Interviewer: The target is a bacterial ABC transporter-related protein: MNFIEIKNLVKQYYTGAEEVRAVNGISMNIQKNEFIILLGQSGSGKSTLLTAIGGLNKPTSGSVIVDQIDIYRLNNSRLADFRKEYIGFIFQNFQLMPYLTVEENIMMPLSITELSSEEQRARVDALIKKISLTGKSKRLIHELSGGEQQRVAIARALVNDPLIILADEPTGNLDSRTGAAIMDLFSELNDEGKTIIIVTHNKEYVHYSTKCVELHDGSVKNIEIFKNAMAPAEI

The starting nanobody, numbered sequentially along its chain, is: QLQLVESGGGLVQAGGSMRLSCAASGFTGTPRMGWHRQAPGKQRELVAKIKADITDYDDSVKGRFTISRDNTKNTVYLQMNSLKVEDTAVYYCAALRIRTGKPNEYWGQGTQVTVSS

Designer: All structures and binding effects discussed here are computed predictions, not measurements.

Interviewer: The first design combines R32Y and T100N. The binder's Arg32, in CDR1, forms a salt bridge with target Asp191 and a hydrogen bond to Ala229's backbone. In CDR3, Thr100's backbone hydrogen-bonds to target Asp184. Is this variant predicted to bind less well than the start?

Designer: Yes, far less well, with no reliable placement on the target. Losing the salt bridge is a plausible cause, but the two changes can't be separated.

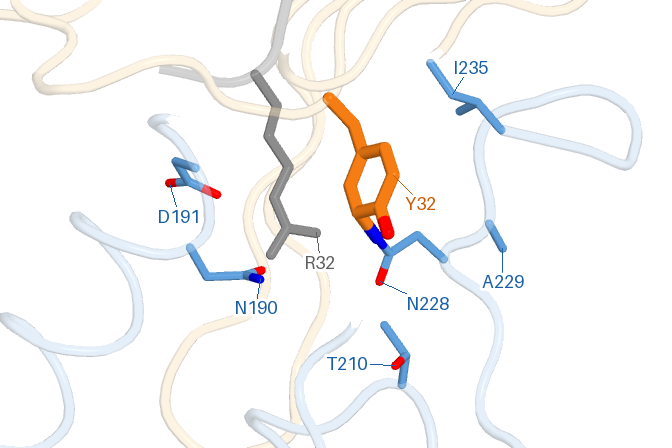
R32Y near target Asp191 and Ala229, with the old side chain gray, the new one orange and target residues blue. In every panel, a dashed line is a polar contact in that particular model; the text follows the consensus of the predictions, so the two can differ.

Interviewer: Next come K51Y, A52N and I54D in CDR2, with G101H in CDR3. Lys51 touches target Asn190 and Met230, Ala52 grazes the Asp191 region, Ile54 meets Asn33, and Gly101's backbone bonds to Tyr208. Do these changes sacrifice predicted binding strength?

Designer: Yes, heavily, and no convincing complex emerges. Larger side chains may crowd the interface, though no single change can be blamed.

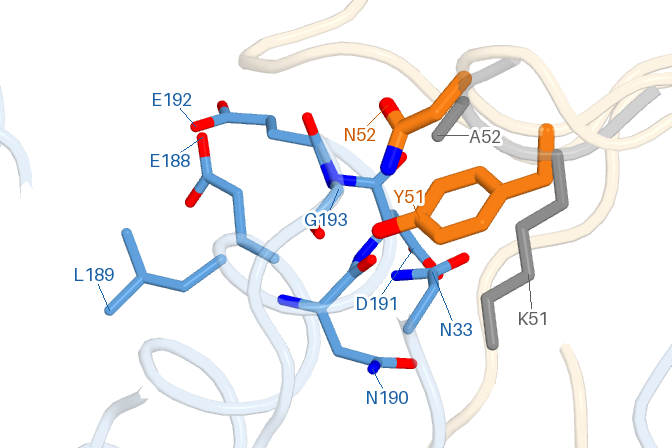
K51Y and A52N, overlaid on the earlier pose, near target Asn33, Asn190 and Asp191.

Interviewer: T100G alone removes the side chain from the threonine whose backbone bonds to target Asp184. What is the predicted verdict?

Designer: Beneficial, so it is carried forward. Gly100 keeps that bond, and binder Arg99 gains a salt bridge with target Glu188. Glycine's flexibility may let the loop settle against this acidic helix.

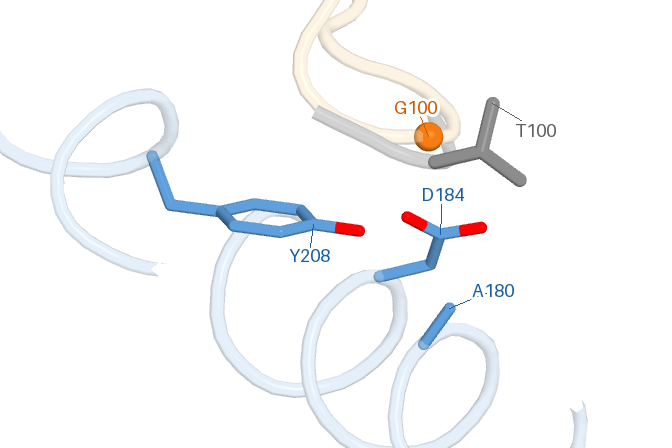
T100G beside target Ala180, Asp184 and Tyr208.

Interviewer: R99K replaces that arginine, which rests on target Asp184 as well as pairing with Glu188. True or false: modelled binding is less tight than for the best design so far.

Designer: False; it is predicted to be tighter, and R99K stays. Lys99 only brushes Asp184, but binder Arg97 now lies against target Glu188 and forms a salt bridge with Asp191. The benefit may come through that neighbour.

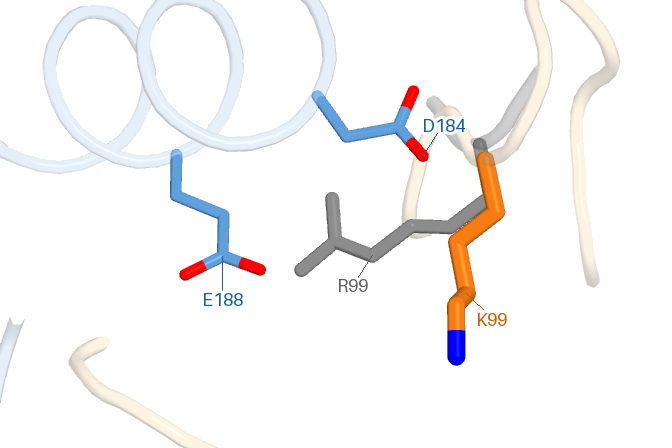
R99K beside target Asp184 and Glu188.

Interviewer: R32K makes the same swap at Arg32, which pairs with target Asp191 and touches Met230. Is it expected to bind less well than the best design so far?

Designer: Yes, less well. Lys32 still touches Met230, but both it and binder Arg97 lack salt bridges to Asp191. Positive charge alone seems insufficient; arginine's reach and broad hydrogen-bonding tip probably matter.

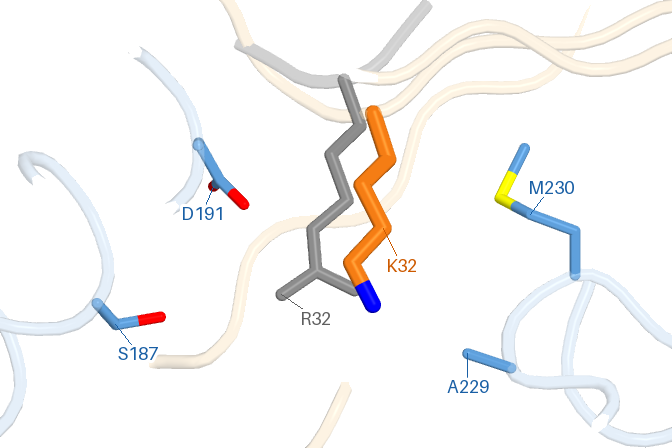
R32K near target Asp191 and Met230.

Interviewer: Now take T30P, I54L, L96Y and I98V. Thr30, in CDR1, skims target Asp191 and Glu192. Ile54 contacts target Asn33 and Met230, Leu96 contacts Pro232, and Ile98 contacts Tyr208. Does this set sacrifice computed strength?

Designer: No, predicted strength improves, and all four are kept. The binder shifts, with Pro30 against target Glu192, Leu54 against Asn33, Tyr96 across Ala231 and Pro232, and Val98 against Tyr208 and Met230. Better packing may explain the gain, but the credit belongs to the group.

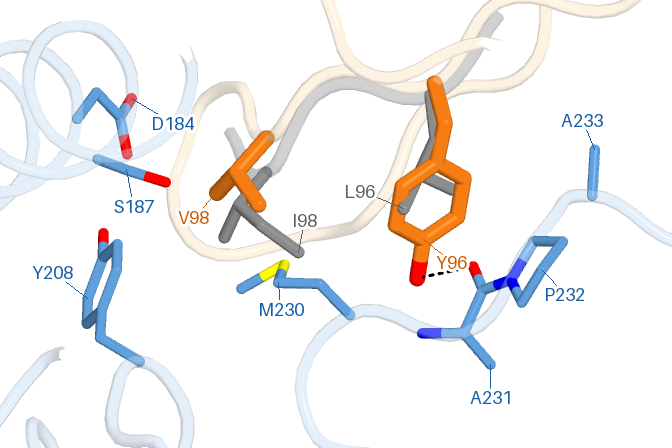
L96Y and I98V near target Tyr208, Met230, Ala231 and Pro232.

Interviewer: The backbone of binder Gly101 now hydrogen-bonds to target Asp184 and Tyr208. What is the verdict on G101N?

Designer: Detrimental, by prediction. Asn101 touches target His207 but loses both bonds. The loop probably needs a shape or closeness that glycine allows.

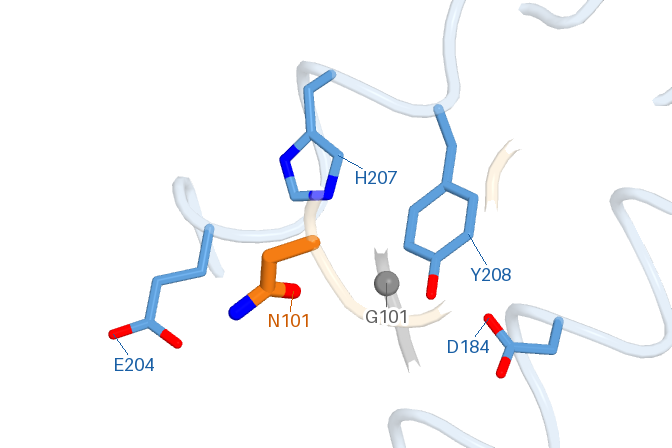
G101N near target Asp184, His207 and Tyr208.

Interviewer: R32W and Y96W replace the arginine on target Asp191 and Met230, and the tyrosine on Ala231 and Pro232. True or false: predicted binding is less tight than for the best design so far.

Designer: True, by a wide margin, and the binder finds no dependable position. Tryptophan cannot replace Arg32's salt bridge, though this pair alone doesn't show which change is responsible.

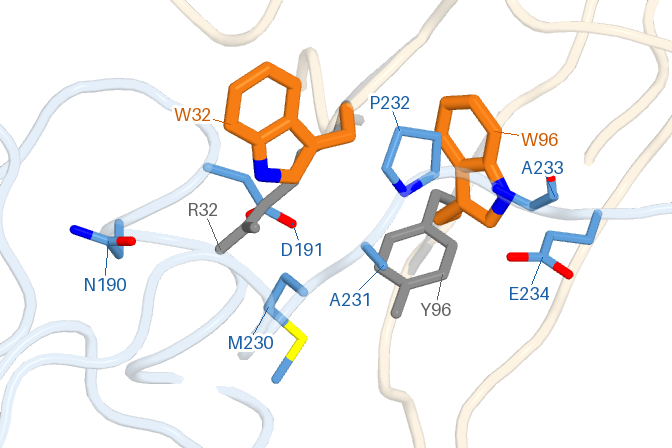
R32W and Y96W, overlaid on the earlier pose, near target Asp191, Met230 and Pro232.

Interviewer: A52L enlarges the CDR2 alanine that lightly touches target Asn33, Asp191, Glu192 and Gly193. Is it modelled to bind less well than the best design so far?

Designer: Yes, far less well. Leu52 presses on Asn33 and Asp191, and the binder moves. Despite new contacts elsewhere, its Arg32 no longer packs against target Asp191, nor Pro30 against Glu192. Leucine seems too big for the space.

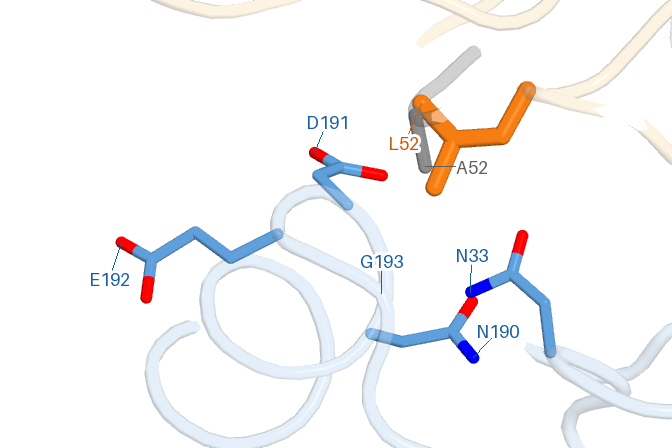
A52L among target Asn33, Asp191, Glu192 and Gly193.

Interviewer: Y96W alone enlarges the ring lying on target Ala231 and Pro232. Does it sacrifice predicted strength?

Designer: No, modelled strength is roughly preserved, and Tyr96 stays. Trp96 contacts just Pro232, and binder Arg32 loses touch with target Met230. The extra bulk appears tolerated, which points to R32W as the main problem in the earlier pair.

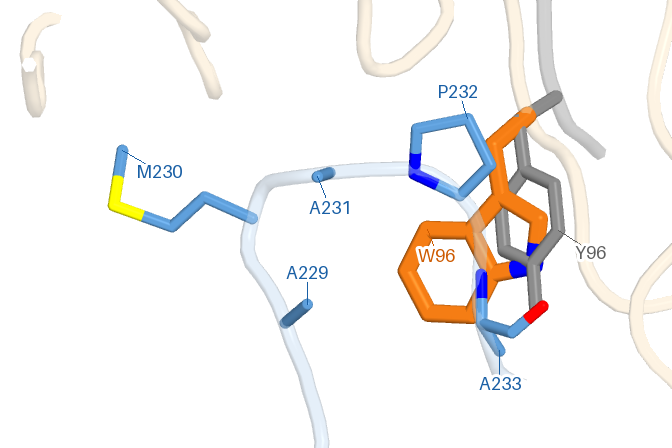
Y96W beside target Ala231 and Pro232.

Interviewer: K49P in CDR2 and E105D in CDR3 alter residues that currently have no stable target contact. What is the verdict?

Designer: Beneficial in the predictions, and both are carried forward. Pro49 meets target Met230, while Asp105 grazes Pro232. The binder repositions, bringing its Thr28 to target Lys130 and framework Leu46 to Ala231, while giving up contacts including Leu54 with Asn33. Proline may help seat it against the target's nonpolar loop, but neither change is isolated.

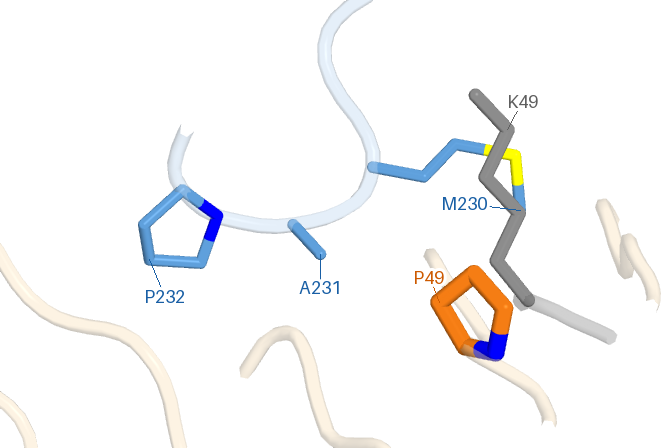
K49P near target Met230, Ala231 and Pro232.

Interviewer: T28D alters the CDR1 threonine that rests on target Lys130 and bonds to it through the backbone. True or false: computed binding is less tight than for the best design so far.

Designer: True. Asp28 keeps those contacts but gains no salt bridge, despite the opposite charges. Elsewhere, binder Pro103 reaches target Ile235, while Arg32 loses a hydrogen bond to target Met230's backbone. That loss may contribute; the local contacts don't explain the result.

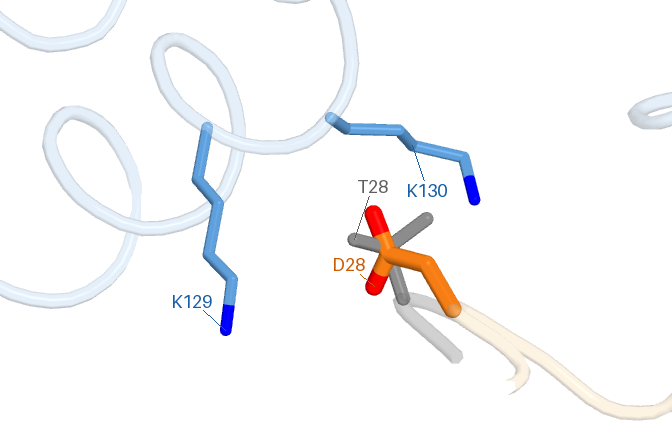
T28D beside target Lys129 and Lys130.

Interviewer: Consider G29Y, L54Y, V98N and G100R. Gly29 skims target Lys130 and Glu192, Leu54 touches Met230, and Val98 and Gly100 both engage Asp184. Is this design predicted to bind less well than the best so far?

Designer: Yes, much less well, with no trustworthy bound arrangement. Replacing two glycines with bulky residues could distort the loops, but the individual effects are unknown.

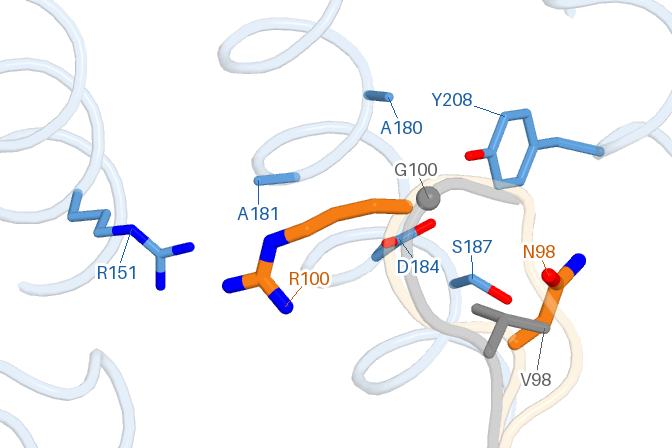
G100R and V98N, overlaid on the earlier pose, near target Asp184 and Tyr208.

Interviewer: Another design combines P49K, Y96F, K99R and G100A. Pro49 contacts target Met230, Tyr96 covers Ala231 and Pro232, Lys99 brushes Asp184, and Gly100 bonds to it. Do these sacrifice expected strength?

Designer: Yes, a great deal. The binder's position is too uncertain for contacts to explain why, even though three of the swaps look chemically mild.

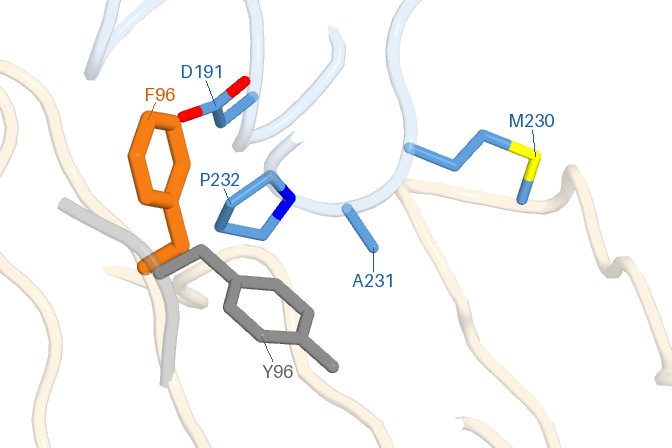
Y96F, overlaid on the earlier pose, near target Ala231 and Pro232.

Interviewer: R32N puts a short, neutral side chain where arginine pairs with target Asp191 and bonds to Met230's backbone. What is the predicted verdict?

Designer: Strongly detrimental. Asn32 makes no lasting contact, and the binder shifts, losing Thr28's hold on target Lys130 and Lys51's packing against Asn190. Together with the lysine result, this suggests that both arginine's charge and its shape anchor the interface.

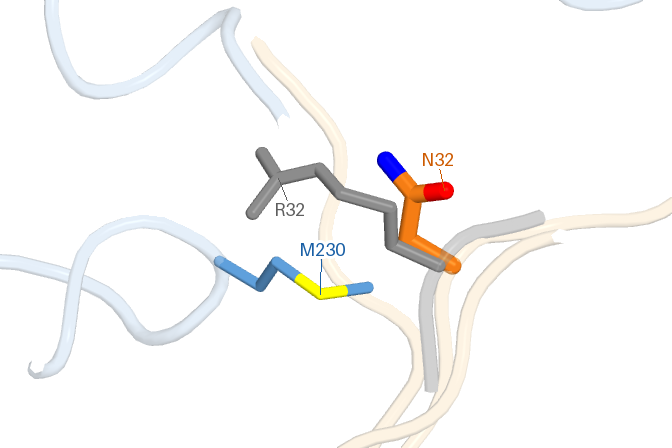
R32N near target Met230, with the old binder overlaid on the new pose.

Interviewer: P49K and G100A, as a pair, replace the proline on target Met230 and the glycine bonded to Asp184. True or false: predicted binding is less tight than for the best design so far.

Designer: True, though the drop is smaller than with Y96F and K99R included. Both new residues keep those contacts, but binder Leu46 and Tyr96 lose target Ala231, and Arg32 loses its bond to Met230's backbone. The fit along that loop seems to loosen, and either change could be responsible.

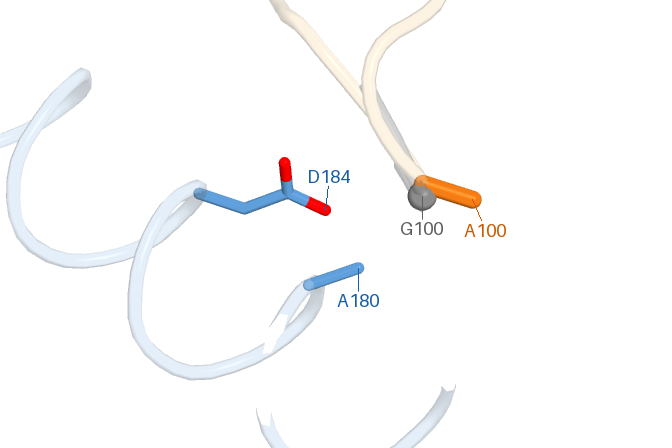
G100A beside target Ala180 and Asp184.

Interviewer: Which design is best overall?

Designer: The one carrying T30P, K49P, I54L, L96Y, I98V, R99K, T100G and E105D. It is predicted to bind far better than the start, with a confidently modelled interface: QLQLVESGGGLVQAGGSMRLSCAASGFTGPPRMGWHRQAPGKQRELVAPIKADLTDYDDSVKGRFTISRDNTKNTVYLQMNSLKVEDTAVYYCAAYRVKGGKPNDYWGQGTQVTVSS

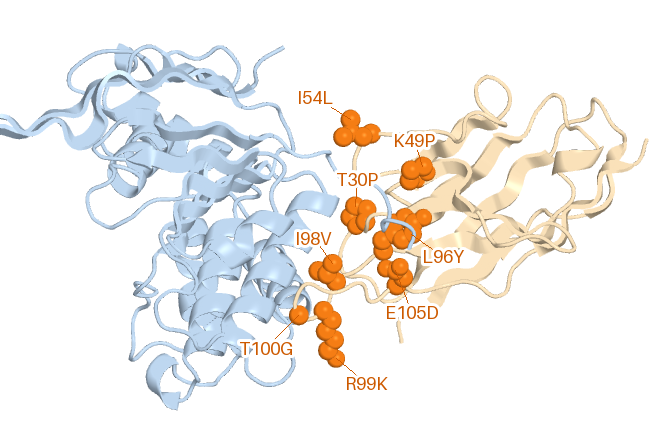
The final complex, with the target pale blue, the binder pale orange and side chains that differ from the start as orange spheres.

Interviewer: What does this target want from a binder?

Designer: The predictions favor well-placed basic side chains along its acidic helix. Binder Arg32 on target Asp191 has the clearest support, joined by Arg97 on Glu188 and Lys51 on Asn190. At binder position 99, lysine does better than arginine.

They also favor small residues where the binder's backbone makes the hydrogen bonds: Ala52 to target Asp191, Gly100 to Asp184, and Gly101 to Asp184 and Tyr208. The target loop from Met230 to Pro232 takes largely nonpolar packing from binder Leu46, Pro49, Leu54 and Tyr96, with tryptophan tolerated at 96. In CDR1, Thr28 and Pro30 rest on target Lys130 and Glu192, respectively.

The predictions argue against replacing Arg32, adding bulk at binder positions 52, 101 and probably 100, or placing aspartate at 28 simply because a target lysine is nearby.